Scientist: The surface this minibinder covers is a patch of loops and short strands, mixing aromatic rings, prolines and acidic side chains, on a tail fiber assembly protein from Xenorhabdus.

The target sequence is: MSKTYIYCANNEKCDPPCPGFWPVDERHHYPDTFPDTGVEVDEAVKQRFDGQWPSGKRLGCDEHGYPAWIDIPPPPPPTPEELQQRAESQKSSLRQQADIAIVPLQYAVDLQMETDSERAALTEWKRYCVLLNRVDCSTAPNIDWPKTP

The starting binder is: MSLDEFAGSIRRLYRRFGKRMAGNPEFERAYLDVMRELEEGRDPEKLDARFQRIIEAAKDEPEVKHHLQRMYNWLMNYLYQQ

In silico complex, binder last:
């Protein structure tokens, strides 16, 4: 017997209310999410639409409730202020990453317990922080980020 | 929907299905890894991999797994169609 599904484009029992296919013969597996409304579709239709969405499309429905690909408008480009804010967040994240790497290396050097490789790594991380602090995020998106060691 | 709103949806899913997933440390670990990346880095490849792990951790709960798969489809569309 071919498998039958209920397709519901906007199942409000889900959060977010997502489109999906619920198998009719396994309804008992979905006590909290099986939709109250929808249309029956066969396995071929389910396989055609239940996967990765095509570029620029989302899964929705036609006027009768059957699955259909719906165009998504492209997002607006980010503003200069948004670009600068993203760069500031990146700079902060990179600095935290560097500080995490530096602290144990600095302890080893302070206690005169370091290996040659630990001393070299500490120097490279410190040079990185100097360059990172000089990054001017107002030039986003045209930023030359220093290479991480 | 934004990634911030999506993170909220994941938190609500975790609360909603928590009793069914109780005693599943792989699910809790996978959830925390997804949430950490949603709040900090938002690297598409890390989100993809971490979300696949939370889906795998729910494999014995078909309804929870199914819901996560719907959310994963949204996430992949959001991340790779921008």
């Amino acid at each position: 017997m071919s498998k039958t599904y209920i397709y519901c484009a906007n199942n409000e029992k889900c959060d977010p209310p997502c489109p999906g296919f619920w198998p009719v013969d396994e309804r008992h597996h979905y006590p909290d999410t099986f939709p109250d409304t929808g249309v029956e579709v066969d396995e071929a239709v389910k396989q055609r639409f239940d996967g990765q969405w095509p570029s620029g499309k989302r899964l929705g429905c036609d006027e009768h409730g059957y699955p259909a690909w719906i165009d998504i408008p492209p997002p607006p480009p980010p503003t200069p202020e948004e670009l600068q804010q993203r760069a500031e967040s990146q700079k902060s994240s990179l600095r935290q990453q560097a500080d995490i790497a530096i602290v144990p290396l600095q302890y080893a050097v302070d206690l005169q317990m370091e290996t040659d490789s630990e001393r070299a790594a500490l120097t490279e991380w410190k040079r990185y922080c100097v360059l990172l602090n000089r990054v001017d995020c107002s030039t986003a998106p045209n930023i030359d980020w220093p290479k991480t060691p | 929907m934004s990634l911030d709103e999506f993170a909220g949806s994941i938190r609500r899913l975790y609360r909603r299905f928590g009793k069914r997933m109780a005693g599943n440390p792989e699910f809790e670990r996978a959830y925390l890894d997804v949430m950490r990346e949603l709040e900090e880095g938002r690297d598409p490849e890390k989100l993809d991999a971490r979300f696949q792990r939370i889906i795998e951790a729910a494999k014995d709960e078909p309804e929870v797994k199914h819901h996560l798969q719907r959310m994963y489809n949204w996430l992949m569309n959001y991340l790779y169609q921008q």

Colleague: The binder meets that patch mainly with its first and fourth helices. All structures and binding effects here are computed, not measured. Each variant is compared with the baseline, the best design so far.

Scientist: What does Glu63Gln do to the binder?

Colleague: It is computed to be strongly unfavorable. Glu63, in helix 4, lies against the target's Tyr30, Pro31, Asp32 and Thr33, hydrogen bonding to the backbone of the last two and to the Thr33 side chain. With glutamine, the binder cannot be placed reliably. The amide removes a like charge near the target's Asp32, but a carboxylate is the stronger hydrogen bond acceptor, which may matter more.

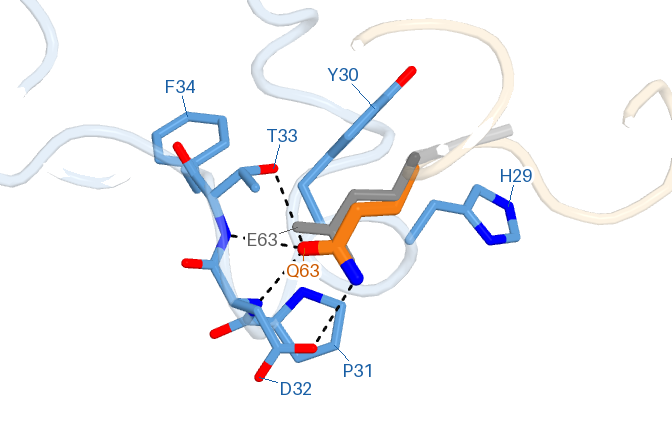
Glu63Gln beside target residues His29 to Phe34, with the old side chain gray, the new one orange and the target's residues blue. Only one of the repeated predictions is pictured each time, with dashes for its possible hydrogen bonds; the description keeps to bonds found in a majority of the models.

Scientist: And the pair Ile54Leu/Asn73Met?

Colleague: That is computed to be favorable and becomes the baseline. Binder position 54, in helix 3, makes no lasting target contact with either side chain. In helix 4, Asn73 touches the target's Trp53, while Met73 rests against Gly51 and Gln52. A flexible, nonpolar chain may fit that stretch better, though neither substitution can take the credit alone.

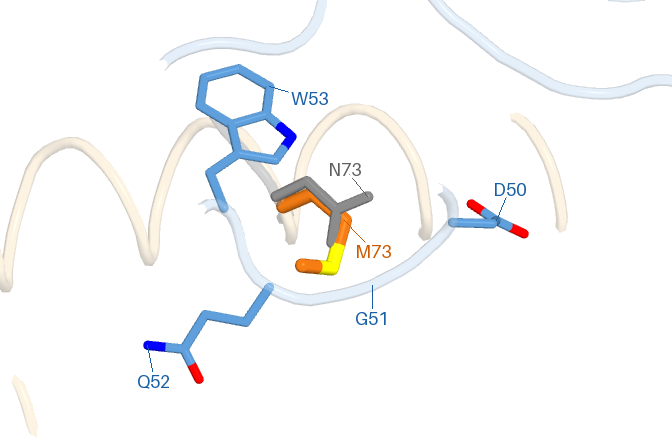
Asn73Met with the target's Asp50, Gly51, Gln52 and Trp53.

Scientist: How does Glu63Asp compare?

Colleague: The computed effect is heavily unfavorable, and the binder's position becomes uncertain. Aspartate keeps the charge but is one carbon shorter, so it probably cannot reach the same hydrogen bond partners on the target's Asp32 and Thr33.

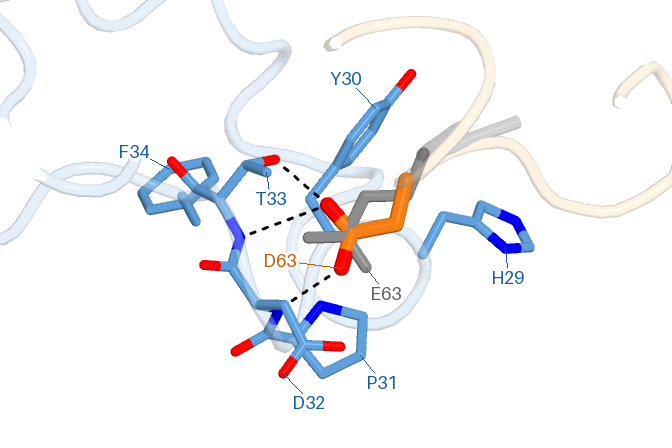
Glu63Asp alongside the target loop around Asp32 and Thr33.

Scientist: What about Glu63Arg?

Colleague: Arginine is also computed to be very unfavorable, with no dependable docking. A positive charge might seem to suit the target's Asp32, but arginine is a bulky hydrogen bond donor, and this loop appears to need an acceptor.

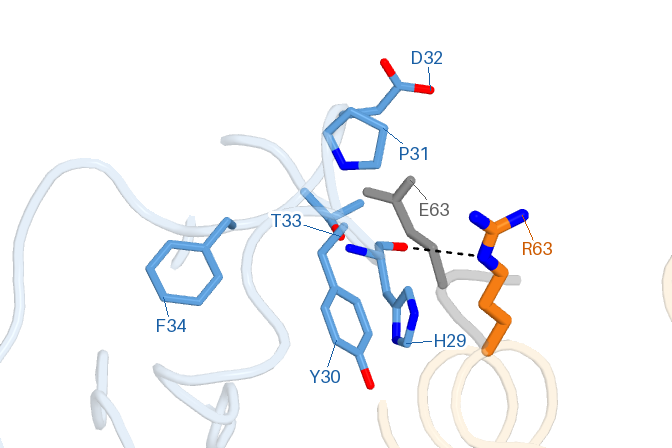
Glu63Arg with the target's Tyr30, Pro31, Asp32 and Thr33.

Scientist: What comes of Glu63His/Gln81Met?

Colleague: Together they are computed to be strongly unfavorable, leaving no trustworthy complex. Histidine replaces the carboxylate with a ring of different reach. In the baseline, the binder's Gln81, late in helix 4, touches the target's Ser55 and hydrogen bonds to the backbone of Trp53, Pro54 and Gly56, bonds a methionine side chain is poorly equipped to make. The earlier variants suggest that losing Glu63 is enough, so the cost of Met81 is unknown.

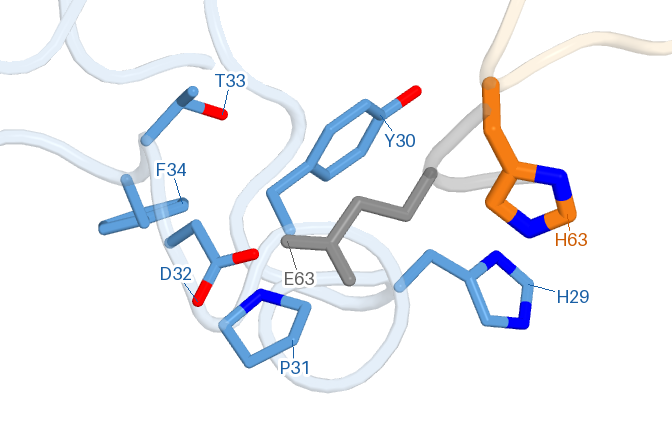
Glu63His next to the target's His29 to Phe34.

Scientist: And His66Ile?

Colleague: It is computed to be unfavorable by a wide margin. The binder's His66, about a turn beyond Glu63, hydrogen bonds to the backbone of the target's Phe21 and nestles against Trp22 and Tyr30. With isoleucine, the binding arrangement is unresolved. Its branched hydrocarbon offers neither a polar nitrogen nor a flat ring, and both probably help here.

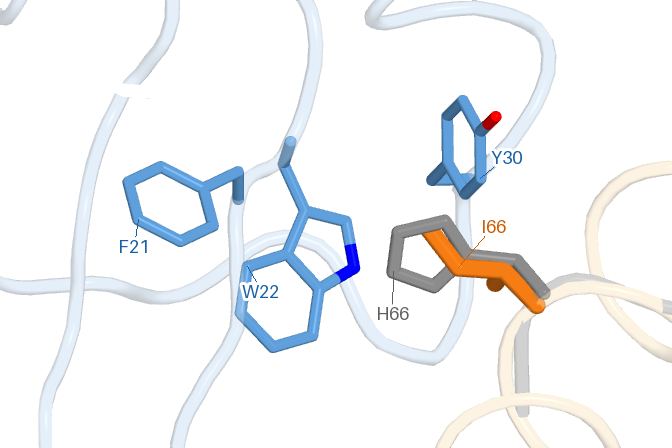
His66Ile, laid onto the earlier design's pose, with the target's Phe21, Trp22 and Tyr30.

Scientist: How does Met73Asp fare?

Colleague: It is computed to be unfavorable. The methionine's contacts with the target's Gly51 and Gln52 give way to one with Trp53, and the new carboxylate sits near the target's Asp50, where repulsion is likely. The binder's Pro62 also leaves the target's His29, and its Gln81 loses a hydrogen bond to Trp53. Binder residues 39 to 41 gain backbone hydrogen bonds to the target's Gln85 and Ser89, apparently without making up the difference.

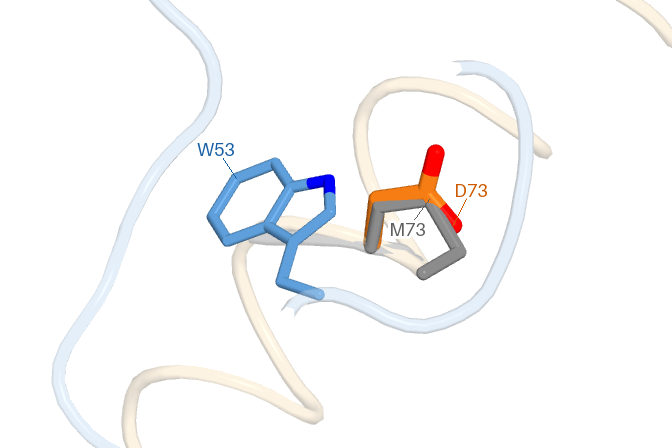
Met73Asp near the target's Trp53, with the old binder laid onto the new pose.

Scientist: Over in helix 1, what does Arg12Leu do?

Colleague: The computed change is sharply unfavorable. The binder's Arg12 lies against the target's Asp15 and forms a salt bridge with it. Leucine, shorter and uncharged, only grazes that aspartate, so the lost ion pair is the likely cause.

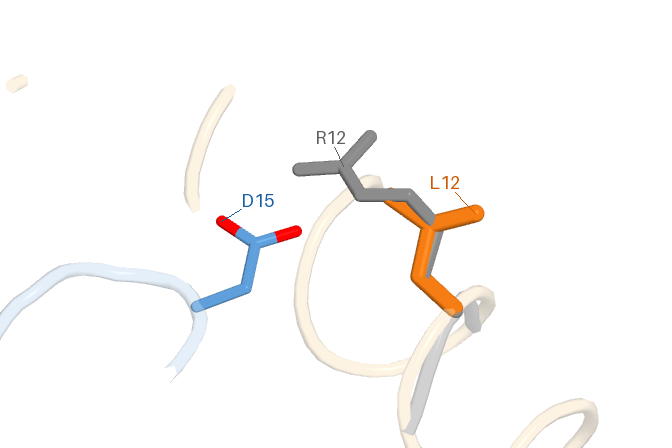
Arg12Leu and the target's Asp15, with the old binder laid onto the new pose.

Scientist: And Glu63Leu/Arg70Gln?

Colleague: This pair is computed to be highly unfavorable, and no reliable placement emerges. Leucine cannot supply Glu63's hydrogen bonds. The binder's Arg70, in helix 4, touches the target's Cys18 and forms a salt bridge with Asp50, which neutral glutamine cannot reproduce. Since every replacement of Glu63 so far fares badly, this says little about Arg70 itself.

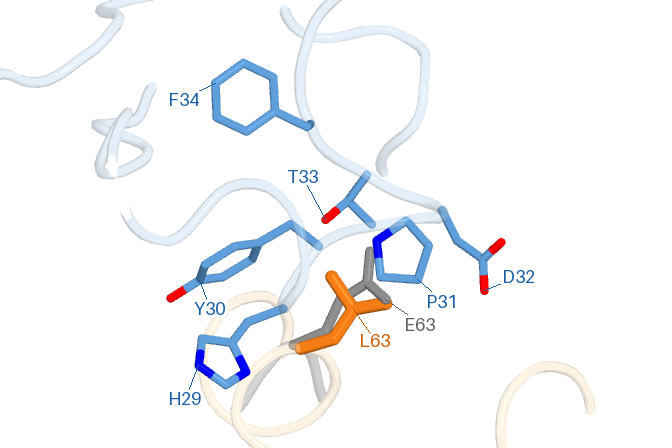
Glu63Leu, laid onto the earlier design's pose, beside the target's His29 to Phe34.

Scientist: What happens with Pro62Val?

Colleague: Valine is computed to be favorable, and it joins Leu54 and Met73 in the baseline. Early in helix 4, Pro62 touches the target's His29, whereas Val62 leans on Tyr30. A compact nonpolar group may suit that ring, which the binder's Glu63 and His66 also touch. The gain comes even though the binder's Arg12 loses its close packing with the target's Asp15, keeping the salt bridge, and its Met73 slips off Gly51.

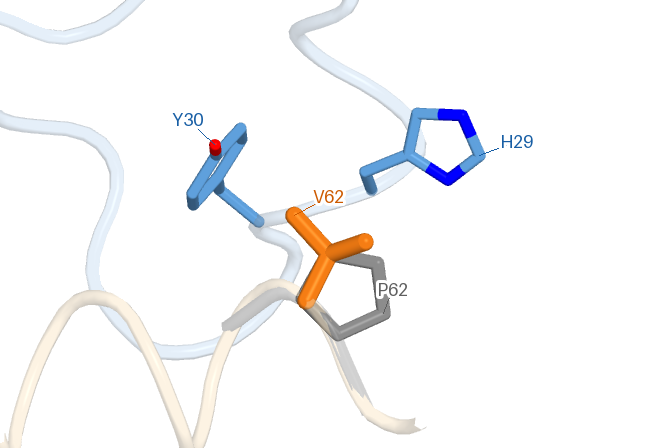
Pro62Val with the target's His29 and Tyr30.

Scientist: What about Arg12Gln?

Colleague: That substitution is computed to be unfavorable. Glutamine makes only glancing contact with the target's Asp15, and the salt bridge is gone. Taken with the leucine result, this suggests the position needs arginine's charge and reach, beyond mere polarity.

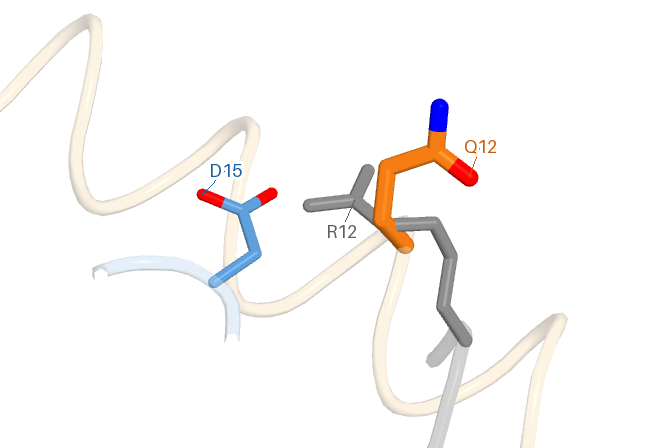
Arg12Gln with the target's Asp15.

Scientist: And Val62Met?

Colleague: Methionine here is computed to be unfavorable. It trades valine's contact with the target's Tyr30 for one with His29, the residue proline touches. Both comparisons suggest that Tyr30 is the more useful partner, and that a short, branched side chain meets it better.

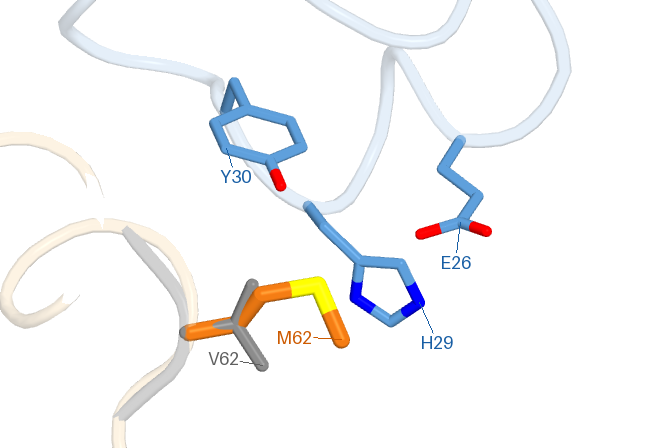
Val62Met with the target's Glu26, His29 and Tyr30, the old binder laid onto the new pose.

Scientist: How does Arg16Glu turn out?

Colleague: It is computed to be severely unfavorable. From helix 1, the binder's Arg16 hydrogen bonds to the backbone of the target's Lys13 and Asp32, bridging two loops. Glutamate holds no persistent contact, and the binder's His67 also loses its packing against the target's Asp15. A carboxylate cannot donate those bonds, and this acidic neighborhood probably repels it.

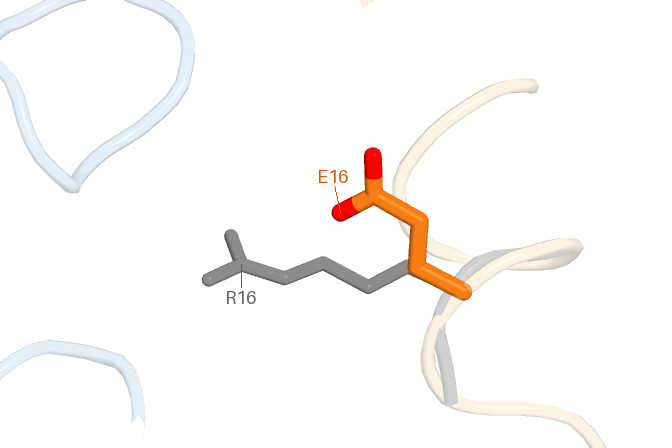
Arg16Glu, with the old binder laid onto the new pose and no target residue close enough to be drawn.

Scientist: What does Asn77Pro do?

Colleague: It is computed to be favorable and is carried into the baseline. Both side chains touch the target's Trp53, but new contacts appear nearby: the binder's Tyr72 meets Trp53, its Met73 regains Gly51, and its Trp74 meets the target's Pro16. Proline often disrupts helices, yet here it may bend the end of helix 4 into a closer fit, with its nonpolar ring suiting the tryptophan.

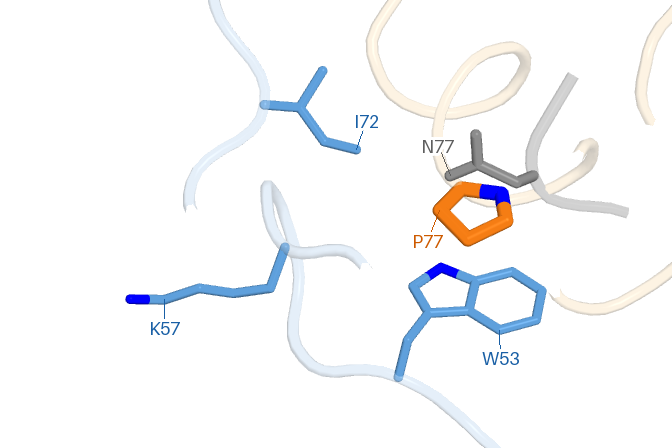
Asn77Pro with the target's Trp53, Lys57 and Ile72.

Scientist: And Pro77Asn/Tyr80Arg?

Colleague: The combination is computed to be unfavorable. Asn77 still touches the target's Trp53, but binder position 80 moves from Trp53 to Gln52. The binder's Tyr72 leaves Trp53 too, and its Trp74 loses the target's Pro16 and Cys18. Undoing the proline could explain much of this, so the arginine's share is unclear.

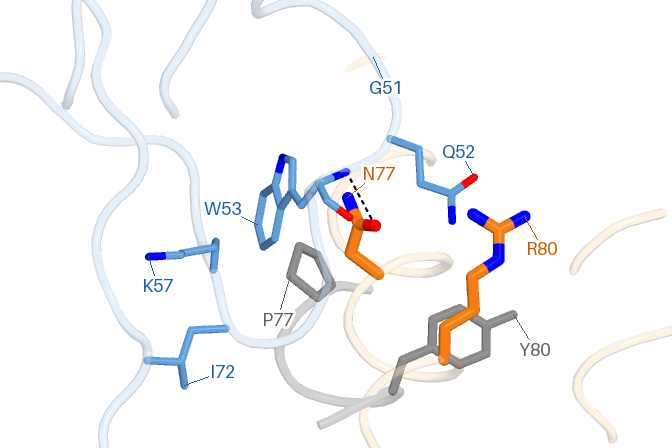
Pro77Asn/Tyr80Arg with the target's Gly51, Gln52, Trp53, Lys57 and Ile72.

Scientist: What about Trp74Tyr?

Colleague: Tyrosine is computed to be unfavorable. In helix 4, Trp74 covers the target's Pro16 and Cys18, while the smaller ring touches Pro19 instead. The binder's Ser9 also loses its hydrogen bond and packing with the target's Asp15, and its Tyr72 comes off Trp53. The broad indole may help seat both helices.

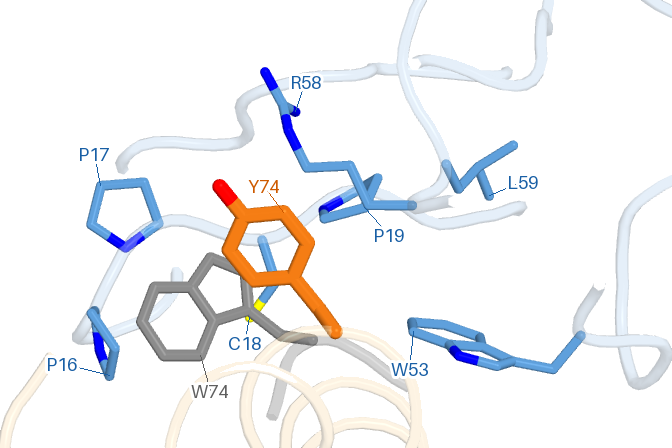
Trp74Tyr with the target's Pro16 to Pro19, Trp53, Arg58 and Leu59.

Scientist: Which design is best overall?

Colleague: The one carrying Ile54Leu/Pro62Val/Asn73Met/Asn77Pro. It is computed to be far more favorable than the start, with a confidently predicted interface.

Its sequence is: MSLDEFAGSIRRLYRRFGKRMAGNPEFERAYLDVMRELEEGRDPEKLDARFQRLIEAAKDEVEVKHHLQRMYMWLMPYLYQQ

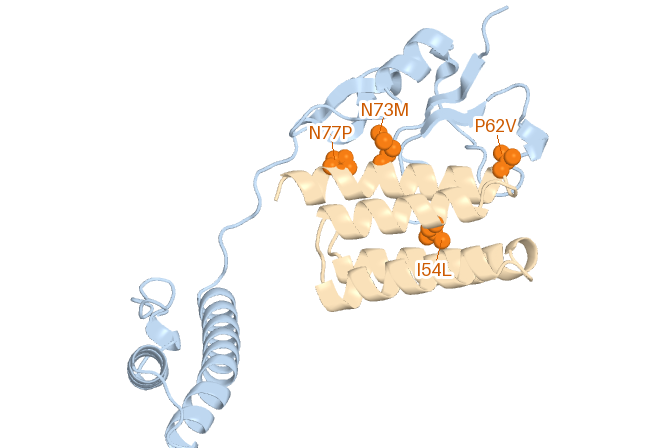
The whole final complex, target pale blue and binder pale orange, with side chains that differ from the start as orange spheres.

Scientist: So what does this target want from a binder?

Colleague: The predictions favor precise polar anchors: Glu63 for the target's loop from Tyr30 to Thr33, His66 for its Phe21 backbone and nearby rings, Arg12 for its Asp15, and Arg16 for its Lys13 and Asp32 backbone. The binder's Arg20 and Arg70 add salt bridges to the target's Asp32 and Asp50, though neither is tested alone.

Around those anchors, they favor well-fitted nonpolar groups: a compact Val62 on the target's Tyr30, a broad Trp74 over its Pro16 and Cys18, and Pro77, probably with Met73, around its Trp53. They disfavor acids at binder positions 16 and 73, neutral replacements for Arg12, isoleucine at 66, a longer chain at 62, a smaller ring at 74, and even conservative changes to Glu63.